# Variants of an antibody Fv against a Rubrivivax DUF4936 protein

The target is a DUF4936 family protein from Rubrivivax: MRRYVYYRVAEGEVGACAEAARAVIASLPFGVELLRRPETRDGLATLMEVHQAPDEDAATDAEARLAAALAPWIVGKRHVERFVPL

The starting Fv, numbered sequentially along each chain: VH: QITLKESGPTLVKPTQTLTLTCTVSGFSLTDVGVHWIRQPPGKALEWLGVIFILGKTKYNAAFMSRLTITKDNSKNQVVLTMNNMDPVDTATYYCARVNIETDVLLYWGQGTLVTVSS VL: DIQMTQSPSSLSASVGDRVTITCKASQDIEDYLAWYQQKPGKAPKLLIYDASSRQTGVPDRFSGSGYGTDFTFTISSLQPEDIATYFCQQYYYKPLTFGQGTKLEIK

Backbone model:
């Protein structure tokens, strides 16, 4: 299963947010790739997490941990899109 | 069985420092942050700030110079400290937490009225 | 900071009436808007989140709509127990900000 998670962060806080995200990602039992959109809008950057979760329980736990750890920097909410292989 | 409960003095003199404690149960302070909100009598709610799971804080700029939020995860306590109290700071003080999935404030303490007068 | 302007500030209605309260945000907050009910001496109770989603256990006579800056809260058929003050609140940006409230009375 793959989850694509995106959210907005103030441009000046992207570094601190990314550092916090990588710390949580390092503790997860699966890979999460952290990306950013090259454009900013109204001083906000868009970040993307690509989760390589093995099952729903692992995915739900990782989302809860990342949501809690990144809450200081997120503007709006974390948007989650779920995909499975064809 | 998620609960939050505010405790501390109900009467404070002008210029004194207010210290309020939010004691939580049914969840861990390592899993979700705790917010402080106040409501002056007959007025709108005012958000004061939040302490997040790793201890980072955010404060409302209007109160930032005299406001501190700290916590002790092992005691399930979040502490609000507000310096230089004034009669306009008379309000009911609440601690609250979000629903993790929606990020909306869902669980509130009962509130404690703090009166600031001579 | 995002200002939340709520109207009316007070409202008197009869049991069975349809009641509408509006809330305007000073900036686009998408659907990150909640509605709370508050009775005297009590903490706020969440009714609506994400502009239109009803919280678990909230009667279906309570509803919300809107996106962006203009939001509406509706009680479809007013009941005696609905006497309270109602607040909107945005949670898109910090600081979190609240409407000034609408005091609802039964006439």
């Amino acid at each position: 299963m793959r989850r694509y998670v995106y959210y907005r962060v103030a441009e000046g806080e992207v570094g601190a947010c990314a550092e916090a995200a990588r710390a949580v990602i390092a503790s997860l039992p699966f890979g999460v790739e952290l990306l950013r959109r090259p454009e900013t809008r109204d001083g906000l950057a868009t970040l993307m997490e690509v989760h390589q979760a093995p099952d729903e329980d692992a995915a739900t736990d990782a989302e809860a941990r990342l949501a809690a750890a990144l809450a200081p920097w997120i503007v709006g909410k974390r948007h989650v899109e779920r995909f499975v292989p064809l | 069985q998620i609960t939050l409960k505010e405790s501390g003095p109900t009467l404070v003199k002008p210029t004194q420092t207010l210290t309020l404690t939010c004691t939580v149960s049914g969840f861990s302070l390592t899993d979700v942050g705790v917010h402080w909100i106040r409501q002056p009598p007959g007025k709108a709610l005012e958000w004061l700030g939040v302490i997040f799971i790793l201890g980072k804080t955010k404060y409302n700029a209007a109160f930032m110079s005299r406001l501190t939020i700290t916590k002790d995860n092992s005691k399930n306590q979040v502490v609000l400290t507000m310096n230089n109290m004034d009669p306009v700071d008379t309000a009911t003080y609440y601690c609250a937490r979000v629903n993790i999935e929606t990020d909306v404030l869902l669980y509130w303490g009962q509130g404690t009225l703090v009166t600031v007068s001579s | 900071d995002i200002q939340m302007t709520q109207s009316p500030s007070s409202l008197s209605a009869s049991v069975g009436d349809r009641v509408t309260i509006t809330c305007k945000a000073s900036q686009d907050i998408e659907d990150y808007l909640a509605w709370y009910q508050q009775k005297p001496g009590k903490a706020p109770k969440l009714l609506i989140y994400d502009a239109s989603s009803r919280q678990t256990g909230v009667p279906d006579r309570f509803s919300g709509s809107g996106y962006g800056t203009d939001f509406t809260f509706t009680i479809s058929s007013l009941q005696p127990e609905d006497i309270a003050t109602y607040f909107c609140q945005q949670y898109y940006y910090k600081p979190l900000t609240f409407g000034q409230g609408t005091k609802l009375e039964i006439k």

All structures and changes in binding described here are predictions, not measurements.

## Trial 1: heavy-chain D103H

Heavy-chain D103H, in CDR-H3, is predicted to impair binding. The aspartate only grazes target G76, and the histidine variant cannot be placed reliably on the target. So slight a contact does not explain the loss. The starting design remains the running best.

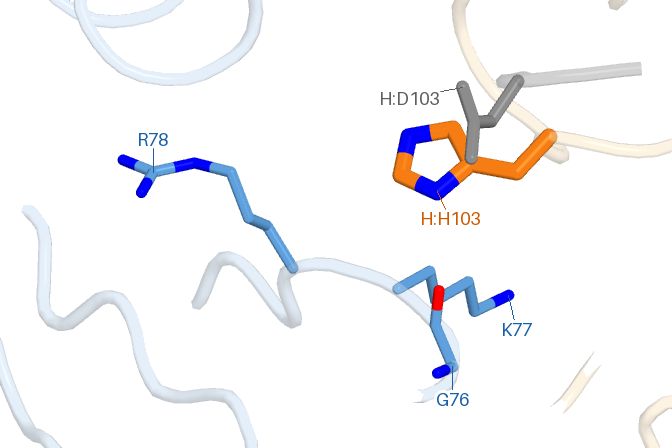
Heavy-chain D103H near target G76, K77 and R78, with the old side chain gray, the new one orange and target residues blue. Only one of the repeated predictions is pictured each time, with dashes for its possible hydrogen bonds; the text counts only contacts that most of the models share.

## Trial 2: heavy-chain D31I, light-chain Y93L and K94M

Combining heavy-chain D31I with light-chain Y93L and K94M gives a large predicted loss. Light-chain Y93, in CDR-L3, rests against target V75, while heavy-chain D31 and light-chain K94 just reach target A68 and A71, respectively. The variant has no dependable modelled complex, and losing the ring cannot be separated from losing the charges.

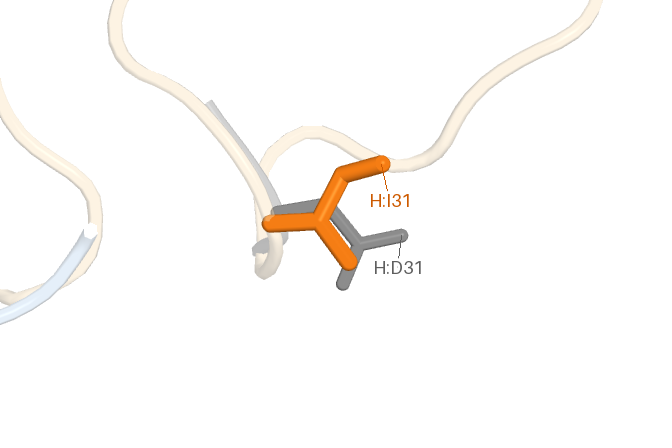
Heavy-chain D31I, with no target residue close enough to be drawn.

## Trial 3: heavy-chain F52Y

Heavy-chain F52Y leaves predicted binding essentially unchanged. Either ring at this CDR-H2 position lies against A71 and P72 in a target helix. The added hydroxyl appears to be tolerated without contributing, and the running best keeps phenylalanine.

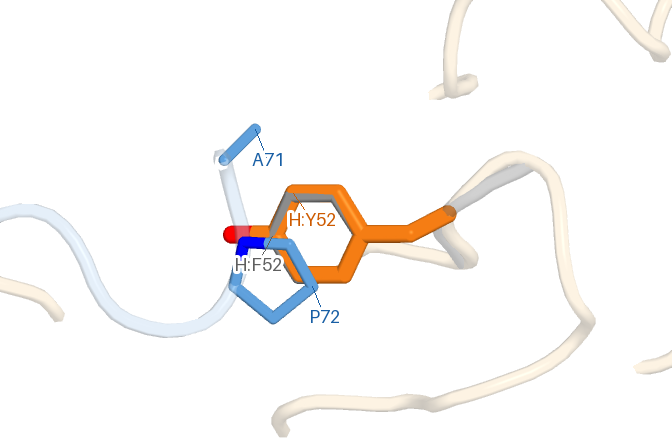
Heavy-chain F52Y beside target A71 and P72.

## Trial 4: heavy-chain I53M

With heavy-chain I53M, the modelled interaction gets much weaker. This CDR-H2 isoleucine sits on the helical target residues A68 and A69, whereas the methionine variant has no reliable placement. Both side chains are hydrophobic, so shape probably matters: a compact, branched residue may suit these small alanines better than a long, flexible one.

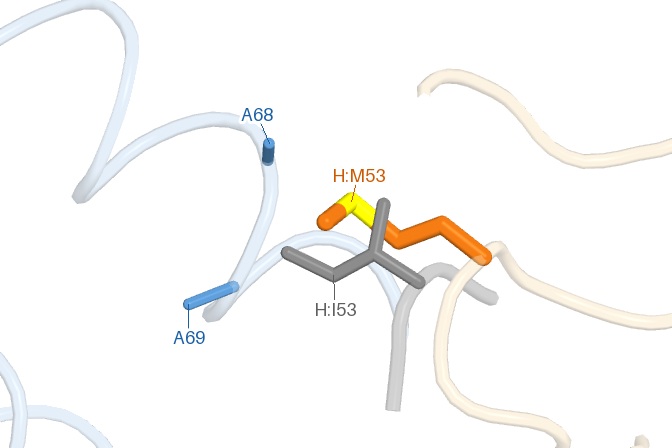
Heavy-chain I53M beside target A68 and A69.

## Trial 5: heavy-chain I53F, light-chain K94Y

Predicted binding is much weaker with heavy-chain I53F and light-chain K94Y. Aromatic rings replace the isoleucine on target A68 and A69 and the lysine at the edge of target A71, leaving the arrangement of the complex uncertain. Excess bulk at heavy-chain position 53 is a plausible cause, although either mutation could contribute.

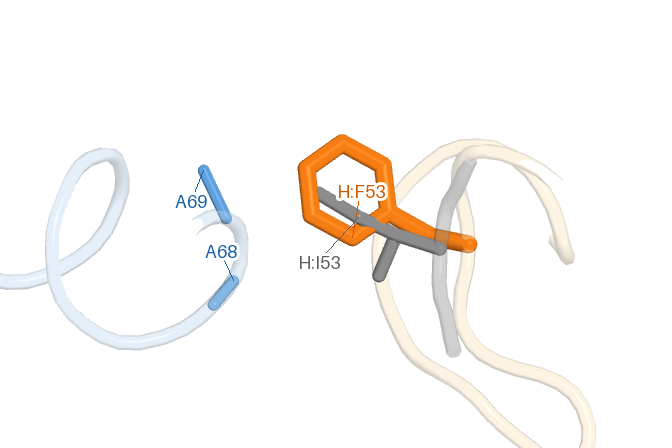
Heavy-chain I53F beside target A68 and A69.

## Trial 6: light-chain Y91L

Light-chain Y91L, in CDR-L3, gives a predicted gain and is carried into the running best. Leucine, like tyrosine, makes only marginal contact with target G76. The differences lie elsewhere: heavy-chain I100 now meets target A64, and light-chain Y32 loses its hydrogen bond to the backbone of target K77. The smaller residue may act indirectly, letting neighbouring loops settle differently.

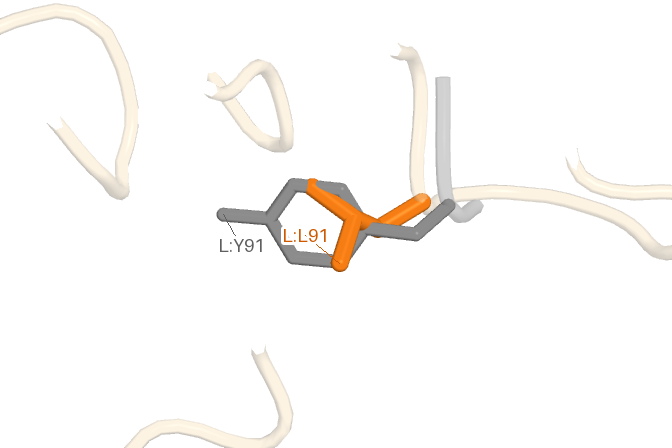
Light-chain Y91L, with no target residue near enough to be shown.

## Trial 7: heavy-chain F52L, light-chain Y93W

Together, heavy-chain F52L and light-chain Y93W are predicted to impair binding severely. The first removes the ring covering target A71 and P72, and the second enlarges the ring against target V75. Lost packing or crowding could be responsible, but the modelled complex is too uncertain to distinguish them.

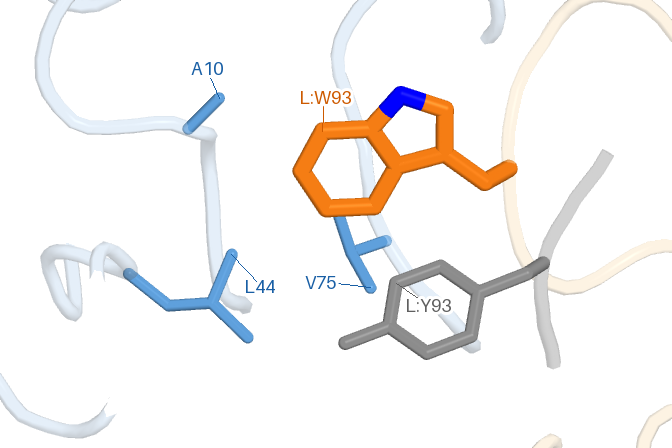
Light-chain Y93W with target A10, L44 and V75.

## Trial 8: light-chain E30K

A large predicted loss follows light-chain E30K. This CDR-L1 glutamate forms a salt bridge with target R8. The variant cannot be positioned with confidence, but the chemistry suggests a reason: lysine removes an attraction and may put a positive charge beside the arginine.

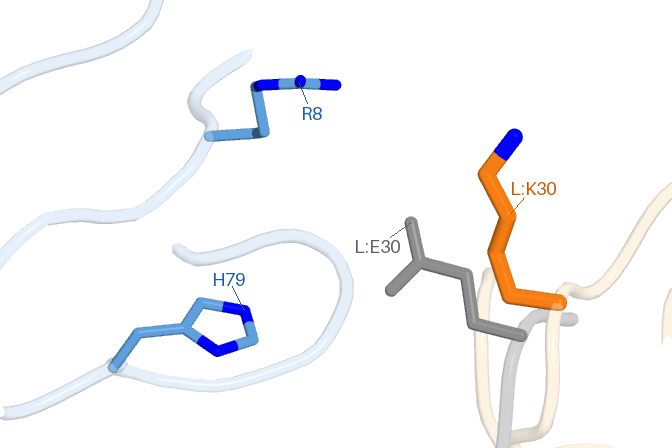
Light-chain E30K with target R8 and H79.

## Trial 9: heavy-chain I53W, light-chain D31E

Heavy-chain I53W with light-chain D31E makes the modelled interaction much weaker. The isoleucine contacts target A68 and A69, the aspartate has no consistent partner in the running best, and the variant's contacts are unresolved. The result fits a preference for a compact residue over the alanines, without excluding an effect of the light-chain mutation.

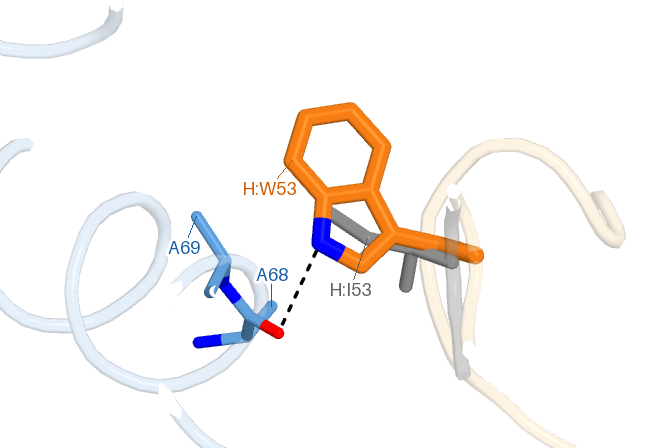
Heavy-chain I53W beside target A68 and A69.

## Trial 10: heavy-chain D103S, light-chain E30Y and Y92S

Predicted binding is weaker with heavy-chain D103S plus light-chain E30Y and Y92S. Light-chain Y30 lies against target R8 but cannot form the salt bridge. Light-chain S92 keeps the backbone-to-backbone hydrogen bond with target G76 while giving up the packing against target V75. Heavy-chain S103 loses a faint contact with target G76. Any of these changes may contribute.

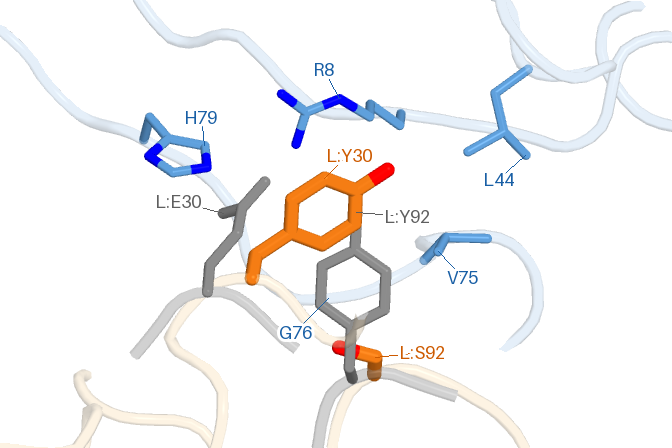
Light-chain Y92S and E30Y with target R8, L44, V75, G76 and H79.

## Trial 11: light-chain E30I and Y32H

Light-chain E30I and Y32H, both in CDR-L1, produce a large predicted loss. Isoleucine forfeits the salt bridge to target R8 and finds no stable contact. Histidine stays against target G76 and K77 but lacks the tyrosine's packing and hydrogen bond with target H79. Each replacement of light-chain E30 has accompanied a loss, which suggests that its charge matters.

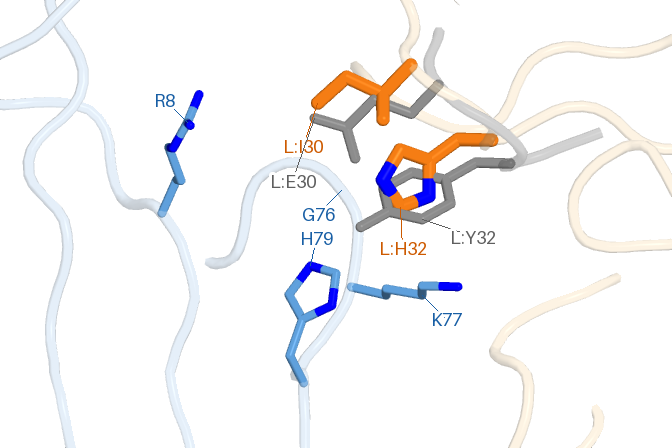
Light-chain Y32H and E30I with target R8, G76, K77 and H79.

## Trial 12: heavy-chain F52W, light-chain Y32N

Heavy-chain F52W and light-chain Y32N produce a large predicted gain, and both enter the running best. Tryptophan offers a broader ring to target A71 and P72. Asparagine leaves target H79, stays against target G76 and forms a hydrogen bond with target K77.

Light-chain D50 also comes to rest against target K77, while heavy-chain K58 loses its hydrogen bond to the backbone of target P72. The short amide may let the target lysine fit more closely into the light chain, although this trial alone cannot divide the credit.

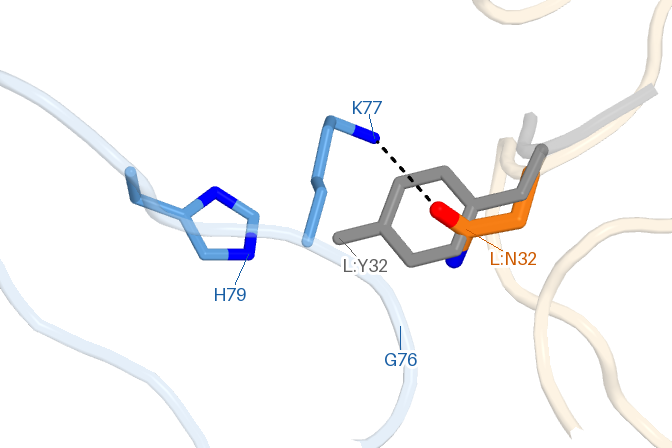
Light-chain Y32N with target G76, K77 and H79.

## Trial 13: heavy-chain E101P and D103T, light-chain Y93R

With heavy-chain E101P and D103T and light-chain Y93R, the modelled interaction gets stronger, and all three are carried forward. Proline contacts target E63, whereas the glutamate had no steady partner, and heavy-chain I100 gains contact with target A67 and A68. Threonine still only brushes target G76, and arginine preserves the packing against target V75.

Proline may stiffen CDR-H3, and removing a negative charge near target E63 may relieve repulsion. Neither effect is tested separately.

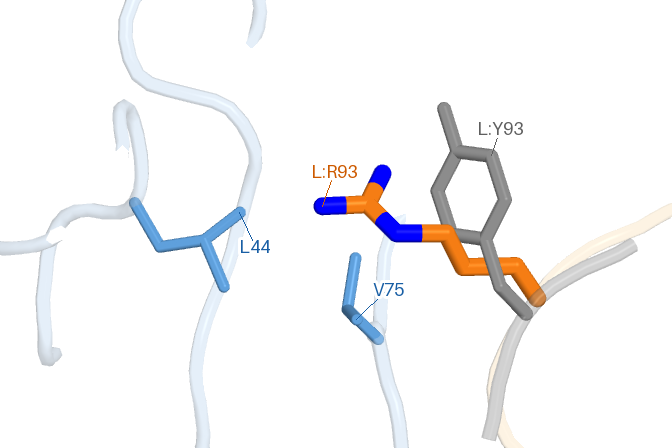
Light-chain Y93R beside target L44 and V75.

## Trial 14: heavy-chain W52F and I53Y, light-chain N32Q

Heavy-chain W52F and I53Y with light-chain N32Q are predicted to impair binding greatly. Both heavy-chain positions keep their partners on the helix, but glutamine touches target K77 without the asparagine's hydrogen bond. Light-chain D50 loses its packing against that lysine and heavy-chain I100 leaves target A67, although heavy-chain K58 regains its bond to the backbone of target P72. Touching the same residues evidently need not mean fitting them equally well.

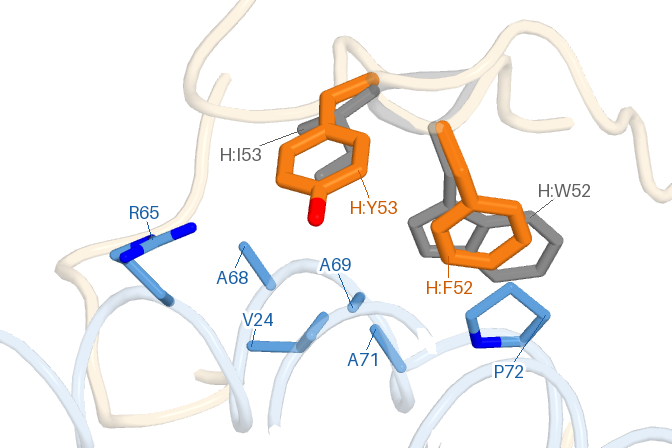
Heavy-chain I53Y and W52F with target V24, R65, A68, A69, A71 and P72.

## Trial 15: light-chain N32Y

On its own, light-chain N32Y makes predicted binding much weaker. Tyrosine trades the hydrogen bond with target K77 for one with target H79. Light-chain D31 also loses its salt bridge to target K77, and light-chain Y92 its packing against target G76. This reversal isolates the value of asparagine in the running best: the larger ring reaches more of the target but appears to disturb its neighbours.

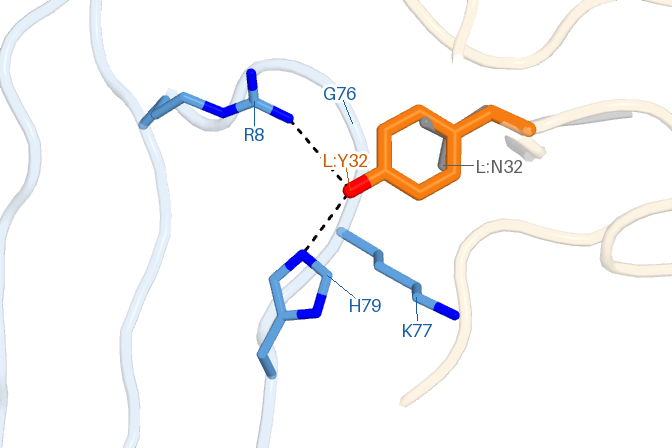
Light-chain N32Y with target R8, G76, K77 and H79.

## Trial 16: heavy-chain W52M, light-chain N32E and R93M

A large predicted loss accompanies heavy-chain W52M with light-chain N32E and R93M. Heavy-chain M52 keeps target P72 but loses target A71, light-chain E32 forms a salt bridge with target K77, and light-chain M93 stays on target V75.

Heavy-chain V50 gains contact with target P72 as heavy-chain K56 loses it, and heavy-chain K56 and K58 pair with target E19 and E13, respectively. Heavy-chain I100 leaves target A67 and A68. The new salt bridges apparently cannot compensate for poorer packing along the helix.

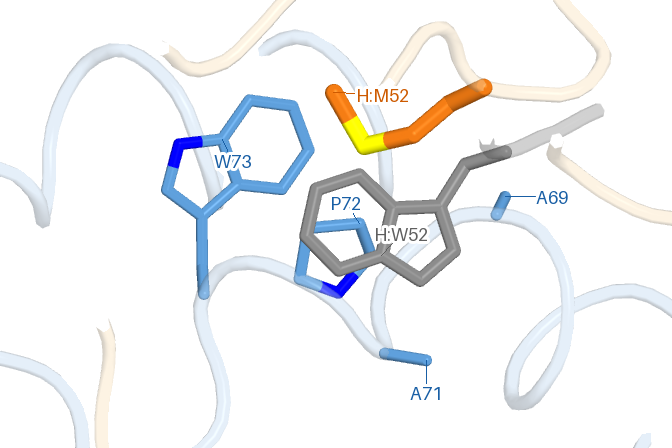
Heavy-chain W52M with target A69, A71, P72 and W73.

## Trial 17: light-chain Y92D

Light-chain Y92D makes no appreciable difference to predicted binding, so the running best keeps tyrosine. Aspartate retains the backbone hydrogen bond with target G76 and exchanges packing against target V75 and G76 for a salt bridge with target R8. Light-chain R93 now also lies near that arginine, so repulsion and lost packing may offset the new attraction.

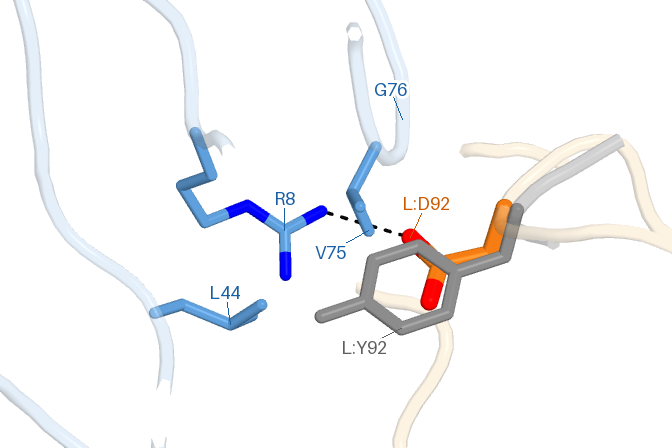
Light-chain Y92D with target R8, L44, V75 and G76.

## The resulting design

The best design overall comes from trial 13. It carries heavy-chain F52W, E101P and D103T and light-chain Y32N, Y91L and Y93R. Its interface is modelled with confidence, and its predicted binding is much stronger than that of the starting Fv.

Its sequence: VH: QITLKESGPTLVKPTQTLTLTCTVSGFSLTDVGVHWIRQPPGKALEWLGVIWILGKTKYNAAFMSRLTITKDNSKNQVVLTMNNMDPVDTATYYCARVNIPTTVLLYWGQGTLVTVSS VL: DIQMTQSPSSLSASVGDRVTITCKASQDIEDNLAWYQQKPGKAPKLLIYDASSRQTGVPDRFSGSGYGTDFTFTISSLQPEDIATYFCQQLYRKPLTFGQGTKLEIK

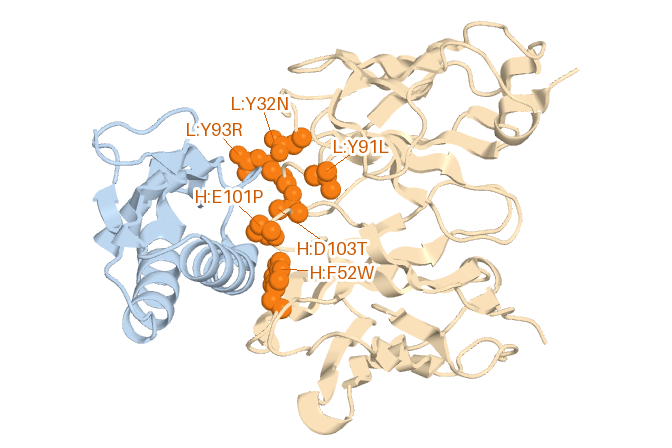
The whole final complex, with the target pale blue, the binder pale orange and side chains that differ from the start as orange spheres.

## What this target wants from a binder

Along the target's alanine-rich helix, the predictions favor closely fitted nonpolar side chains: an aromatic ring at heavy-chain position 52 over target A71 and P72, heavy-chain I53 on target A68 and A69, and heavy-chain I100 across target A64, A67 and A68. Heavy-chain P101 and K56 flank this patch. Heavy-chain W52 and P101 belong to the best design, but neither is tested alone.

Around the target's basic residues, the predictions favor acidic and short polar groups: light-chain E30 for target R8, and light-chain D31, N32 and D50 for target K77. Light-chain position 92 holds target G76 through its backbone and accepts tyrosine or aspartate, light-chain R93 covers target V75, and leucine is preferred to tyrosine at light-chain position 91.

The predictions argue most directly against methionine at heavy-chain position 53, lysine at light-chain position 30, tyrosine at light-chain position 32 and histidine at heavy-chain position 103. Combined mutations also suggest avoiding aromatic residues at heavy-chain position 53, nonaromatic ones at heavy-chain position 52, and uncharged ones at light-chain position 30.